Client: The target is a bacterial RelE/ParE family toxin: MPYEIILAPEAVEDLRGLRADVRQKVREAIETFLKYEPTKVSKSRIKRLRGMSRPQYRLRVDEIRVFYDVTDETVEILAIVPKLEAETWLAQEGEPDEGSSPSGNSERSI

The starting minibinder is: DDENDPTEAGKRRRLRREIRRKRRAYKRLKKEMMPDYEALLRRRAELEAMGAKGKGLKEELKTVKLSVKQYPWMFENIIPGLAYLARLQ

Computed backbone of the complex, before any changes:
Amino acid sequence: MPYEIILAPEAVEDLRGLRADVRQKVREAIETFLKYEPTKVSKSRIKRLRGMSRPQYRLRVDEIRVFYDVTDETVEILAIVPKLEAETWLAQEGEPDEGSSPSGNSERSI
Amino acid sequence: DDENDPTEAGKRRRLRREIRRKRRAYKRLKKEMMPDYEALLRRRAELEAMGAKGKGLKEELKTVKLSVKQYPWMFENIIPGLAYLARLQ
């Protein structure tokens, strides 16, 4: 069964702010990579964000980063931001694991 | 009510507040996006009736057609978002 895709309100606003051609690429990537195997980590597409309770994962779509969580066959899309804004978004909106220190994820490219 | 309350009660209060904020945001988005979608449908019809000549109008029609397809997909994910929030409460 495919995962249920949920767009958080902020992600809907993010999509509305994209050019239509960029939005189309993001939609296609979400459907291609997150509908059936949202936790299948790869070098080029999906990354697990260690040290974070929220978001758990990031999908790369060209110059766009899609941040999401996976629960009970549901994918909640939390944000869809330009690559250049991704670290700022994580710093402002991300929720680190309780008591965690900086992890390898914070030292690697988002 | 303390934003920094680390207890389970504090965590639950912050979660409930965030859920209410998101619920209001989804409802606002649904109301705002319907007129935008209706305007896109009208613009597509106008461009098609004109026979969209030249690069500028052809590019606009392509963009409008993409947006017309994308809006139902975004709507279909707002409704499940509201149901998802209800499950979290």

How does it sit?

Consultant: Binder helix 1 lies along target Pro9 to Arg16, while helix 2 reaches target Ala20 to Arg27 and the strand carrying Ile6. All structures and binding effects here are computed estimates rather than measurements. Each step modifies the parent sequence, the best design so far.

Client: Take Lys30 to Ala with Asn77 to Met. Lys30 has no lasting contact; Asn77 touches target Leu7. Does binding get worse or better?

Consultant: Better, by prediction, so both replacements enter the parent sequence. Ala30 stays uninvolved, while Met77 meets target Ile5 and Leu7. Added hydrophobic contact plausibly helps, though neither replacement is tested alone.

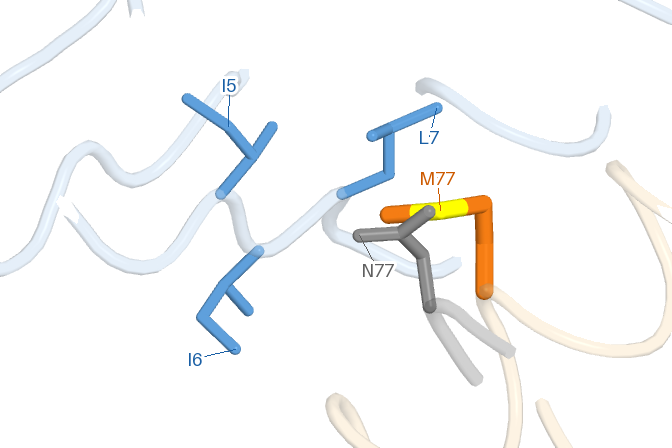
Asn77 to Met beside target Ile5, Ile6 and Leu7, with the old side chain gray, the new orange and the target blue. Each close-up shows one of several predicted models, with close polar atoms joined by dashes; the text goes by what most predictions agree on, which may be fewer bonds.

Client: Met74 touches target Leu15, Arg16 and Arg23; Tyr84 touches target Ile6, Thr74 and Glu76. Does Met74 to Gln with Tyr84 to Asn keep, gain or lose binding?

Consultant: It is expected to lose binding. Gln74 retains only target Arg23, and Asn84 only Ile6, suggesting these polar residues cover less surface.

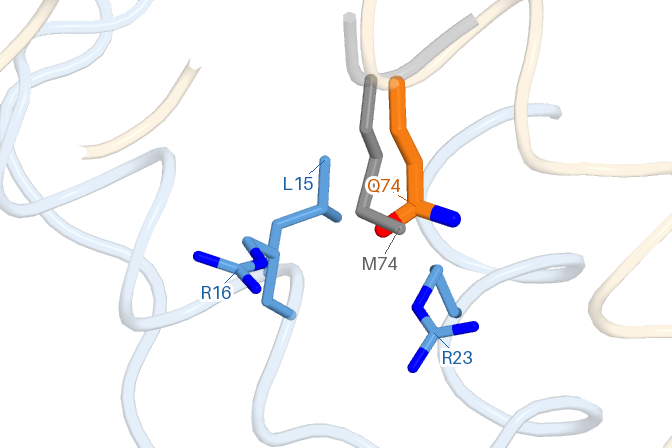
Met74 to Gln beside target Leu15, Arg16 and Arg23.

Client: Arg21 and Arg87 form salt bridges with target Glu10 and Glu4, respectively. How would Arg21 to Met with Arg87 to Glu change the interaction?

Consultant: It is predicted to weaken. Both bridges vanish, probably because those acidic partners need positive charges.

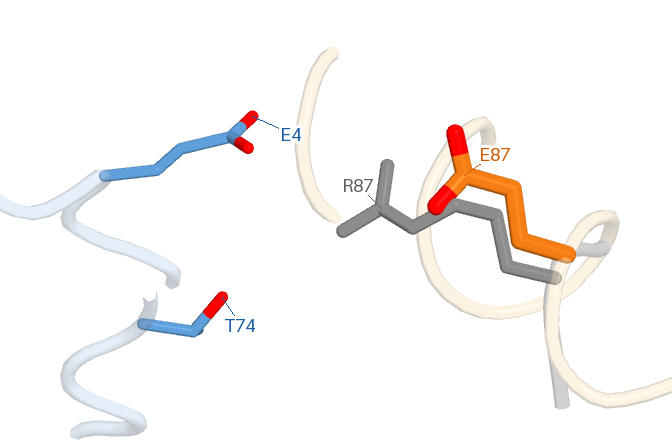
Arg87 to Glu with target Glu4 and Thr74.

Client: Gln70 hydrogen-bonds to target Arg23, Gln24 and the Ala20 backbone. Is Gln70 to Trp worse or better?

Consultant: Far worse, as modelled. Trp70 rests against target Leu15, Arg16 and Arg23, but its bulk apparently cannot make up for the lost hydrogen bonds.

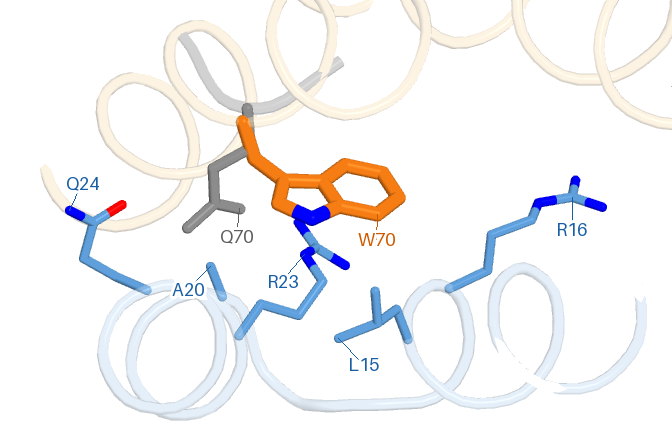
Gln70 to Trp among target Leu15, Arg16, Ala20, Arg23 and Gln24.

Client: Leu66 touches target Ala20 and Gln24, which also partner Gln70. Does Leu66 to Val with Gln70 to Arg keep, gain or lose binding?

Consultant: A large loss is expected. Val66 loses steady contact and Arg70 only grazes target Arg23. Shorter reach and charge repulsion may both contribute.

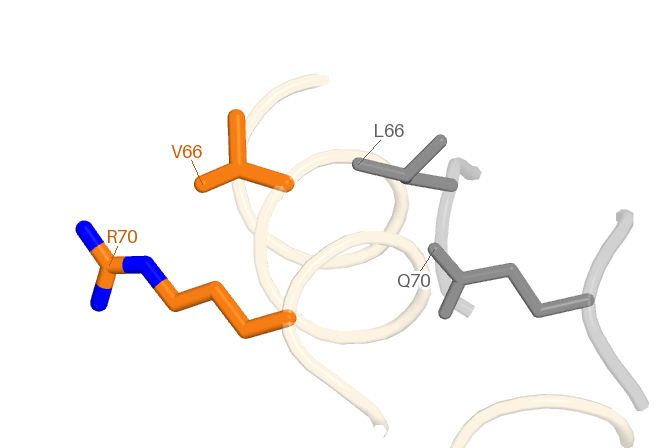
Gln70 to Arg and Leu66 to Val, with the old binder overlaid on the new pose.

Client: How would Gln70 to Met, at that hydrogen-bonding site, change the interaction?

Consultant: The prediction is a weaker one. Met70 lies against target Arg23 and Arg27 without those bonds, suggesting the site wants polar groups.

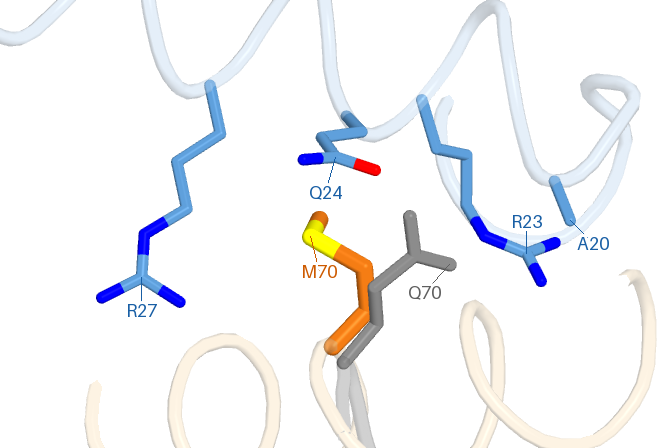
Gln70 to Met among target Ala20, Arg23, Gln24 and Arg27.

Client: Back to Met74, against target Leu15, Arg16 and Arg23. Is Met74 to Lys worse or better?

Consultant: Far worse, by prediction. Lys74 loses that packing and puts positive charge near target Arg23, which probably repels it.

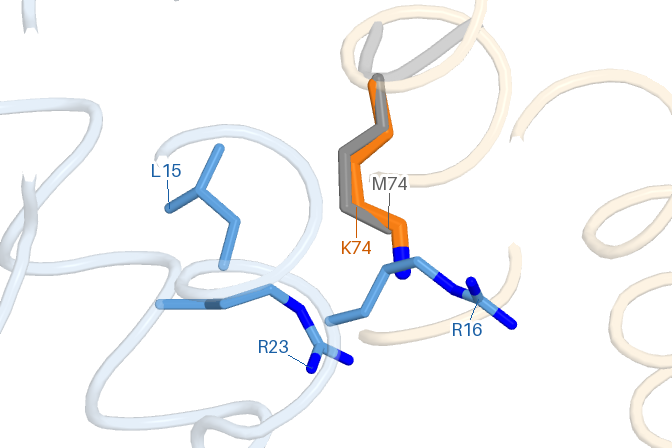
Met74 to Lys beside target Leu15, Arg16 and Arg23.

Client: Arg28 grazes target Glu13; Leu29 nestles among target Pro9, Val12, Glu13 and Arg16. Does Arg28 to Lys with Leu29 to Lys keep, gain or lose binding?

Consultant: It is expected to lose a great deal. Lys28 has no steady partner. Lys29 pairs with target Glu13 but sits near positive Arg16, and binder Arg21, Lys22 and Ala25 lose contacts. Charge may unsettle this partly hydrophobic patch.

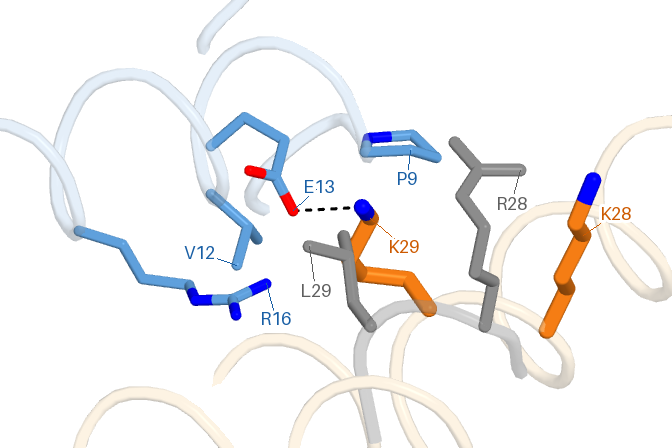
Leu29 to Lys and Arg28 to Lys beside target Pro9, Val12, Glu13 and Arg16.

Client: Lys22 touches target Pro9 and pairs with Glu76, near Arg54. How would Lys22 to Tyr, plus Leu29 to Pro in that same patch, change the interaction?

Consultant: It would weaken greatly, as computed. Tyr22 makes no steady contact and Pro29 keeps only target Val12. Proline may also distort the helix.

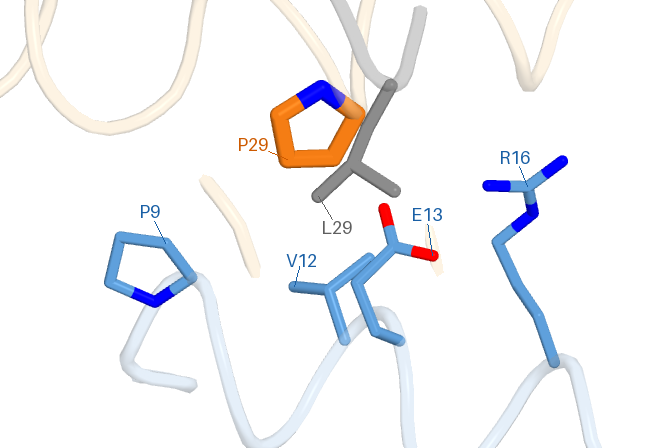
Leu29 to Pro beside target Pro9, Val12, Glu13 and Arg16.

Client: Leu29 to Gly with Gln70 to Ile alters both that patch and the hydrogen-bonding site. Worse or better?

Consultant: Far worse, the prediction says. Gly29 merely brushes target Arg16, while Ile70 leans on target Arg23 and Arg27. Lost packing and lost hydrogen bonds probably add up.

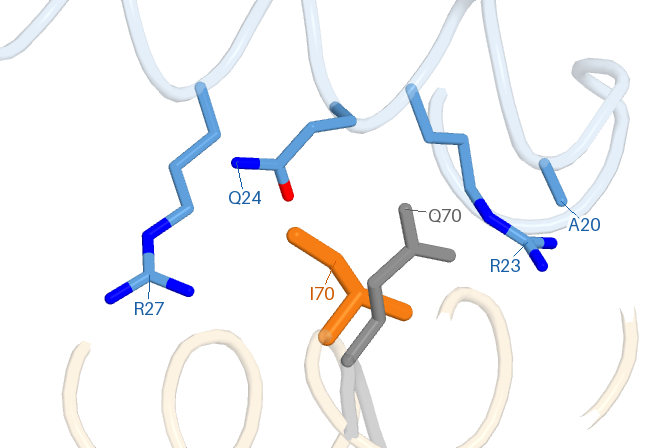
Gln70 to Ile among target Ala20, Arg23, Gln24 and Arg27.

Client: Glu32 pairs with target Arg16, near Glu13; Leu66 touches target Ala20 and Gln24. Does Glu32 to Asp with Leu66 to Val keep, gain or lose binding?

Consultant: A loss is expected. Asp32 hardly reaches target Arg16, and Val66 keeps only Ala20. Both preserve their chemistry, so length seems to matter.

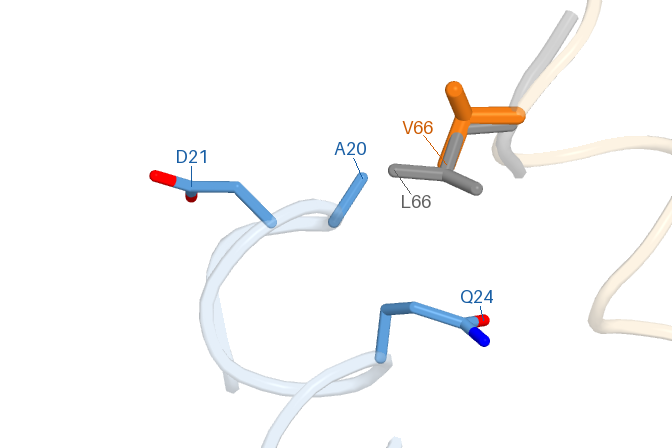
Leu66 to Val beside target Ala20, Asp21 and Gln24.

Client: How would Gln70 to Asn, facing target Ala20, Arg23 and Gln24, change the interaction?

Consultant: Little change is predicted, and the parent sequence stays. The shorter amide hydrogen-bonds to the same partners, which likely explains the tolerance.

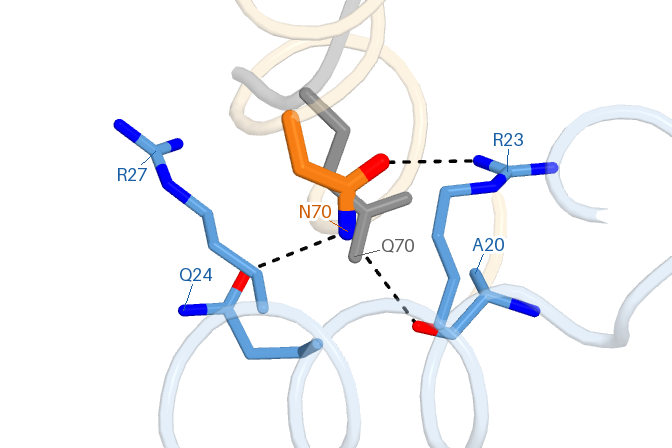
Gln70 to Asn among target Ala20, Arg23, Gln24 and Arg27.

Client: Is Lys22 to Leu, beside target Pro9, Arg54 and Glu76, worse or better?

Consultant: Worse, as modelled. Leu22 keeps target Pro9 but loses the Glu76 salt bridge, and binder Leu29 slips off target Arg16. Which change matters is uncertain.

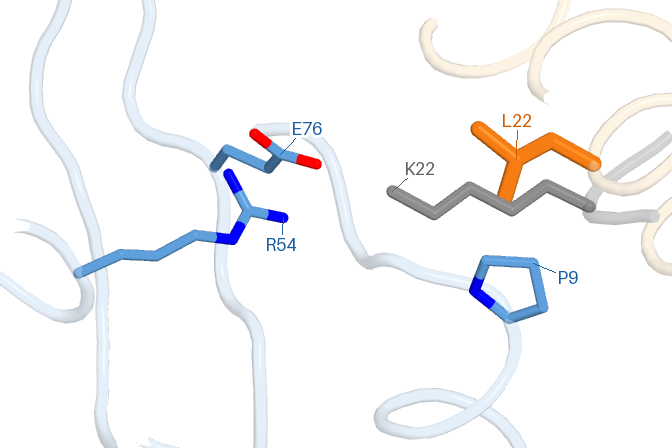
Lys22 to Leu beside target Pro9, Arg54 and Glu76.

Client: Pro80 lightly brushes target Glu4 and Ile6. Does Pro80 to Ile keep, gain or lose binding?

Consultant: It is expected to gain binding, and joins the parent sequence. Ile80 only skims target Glu4, Ile5 and Ile6, while binder Ile78 regains contact with target Val12. Direct contacts explain little; removing proline may steady helix 2.

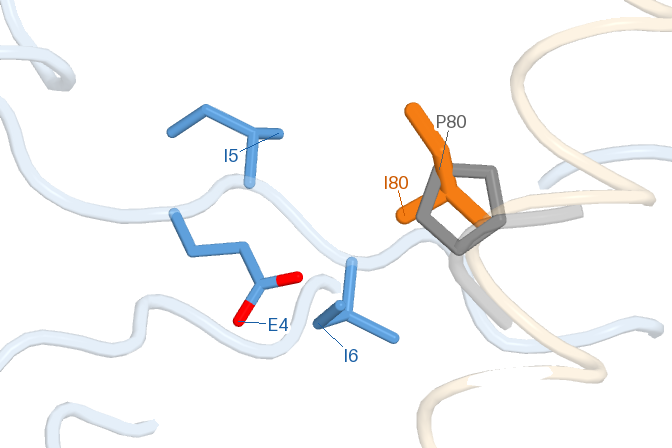
Pro80 to Ile beside target Glu4, Ile5 and Ile6.

Client: Leu66 still touches target Ala20 and Gln24; Tyr71 grazes target Arg23. How would Leu66 to Tyr with Tyr71 to Arg change the interaction?

Consultant: It is predicted to weaken. Tyr66 hardly meets leucine's partners, and Arg71 sits near target Arg23. Poor fit and repulsion are both plausible.

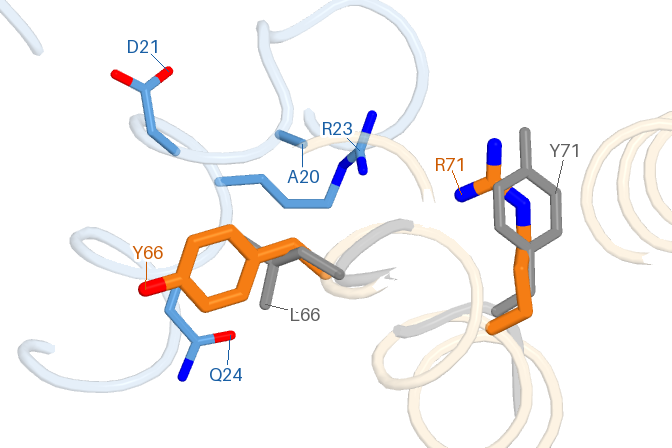
Leu66 to Tyr and Tyr71 to Arg beside target Ala20, Asp21, Arg23 and Gln24.

Client: Tyr26 hydrogen-bonds to the target's Leu7 backbone and touches Ala8 and Pro9; Leu29 fills the neighbouring patch. Is Tyr26 to Gly with Leu29 to Gly worse or better?

Consultant: Far worse, by prediction. The binder cannot be placed reliably, so its contacts are unknown. Two glycines probably remove packing and loosen the helix.

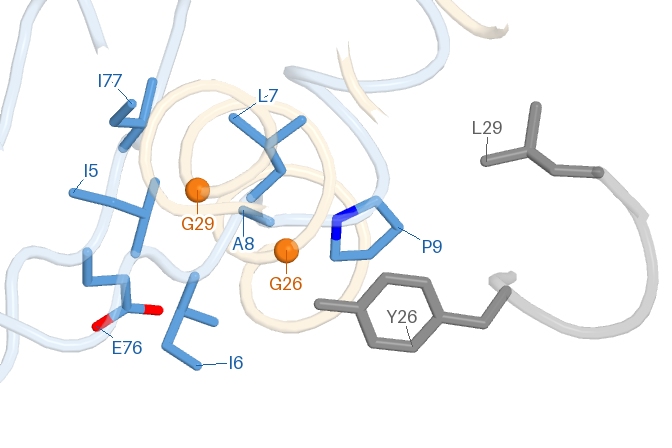
Tyr26 to Gly and Leu29 to Gly, overlaid on the earlier pose near target Leu7, Ala8 and Pro9.

Client: Gln70 still bonds to target Ala20, Arg23 and Gln24. Does Gln70 to His keep, gain or lose binding?

Consultant: It is expected to keep it, and the parent sequence stays. His70 touches all three and hydrogen-bonds to target Arg23 and Gln24, which apparently suffices.

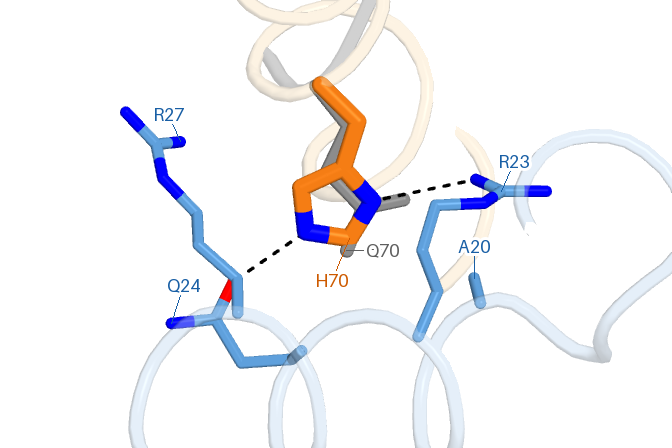
Gln70 to His among target Ala20, Arg23, Gln24 and Arg27.

Client: Lys22 meets target Pro9 and Glu76; Tyr84 touches target Ile6 and Thr74. How would Lys22 to Ala with Tyr84 to Lys change the interaction?

Consultant: Little change is predicted, and neither is adopted. Ala22 grazes target Pro9 and Lys84 keeps Ile6. The contacts don't explain why this fares better than Leu22, which also lacks the salt bridge.

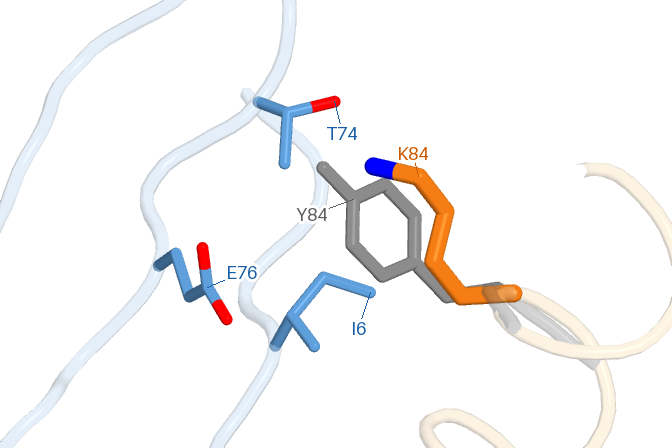
Tyr84 to Lys beside target Ile6, Thr74 and Glu76.

Client: Which design is best overall?

Consultant: The one carrying Lys30 to Ala, Asn77 to Met and Pro80 to Ile, predicted to be far better than the start, with a confidently modelled interface: DDENDPTEAGKRRRLRREIRRKRRAYKRLAKEMMPDYEALLRRRAELEAMGAKGKGLKEELKTVKLSVKQYPWMFEMIIIGLAYLARLQ

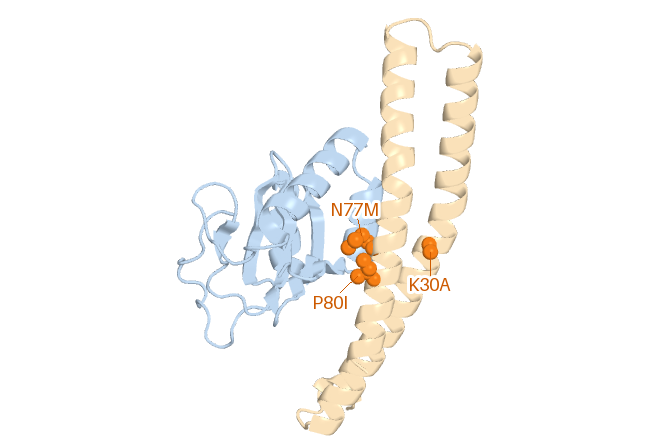
The final complex, with the target pale blue, the binder pale orange and changed side chains as orange spheres.

Client: What does this target want from a binder?

Consultant: The predictions favor hydrophobic packing with well-placed polar partners. Single replacements give the clearest lessons: binder position 70 wants hydrogen bonds to target Arg23 and Gln24, from Gln, Asn or His; position 74 prefers Met to Lys beside target Leu15 and Arg23; and position 80 prefers Ile to Pro.

Paired replacements suggest keeping binder Tyr26, Leu29, Leu66 and Met77 for packing, Glu32 opposite target Arg16, and Arg87 opposite target Glu4. Evidence at binder positions 22 and 84 is mixed. The predictions argue against positive charge near target Arg16 or Arg23, hydrophobic residues at binder position 70, and glycine or proline where helix 1 meets the target.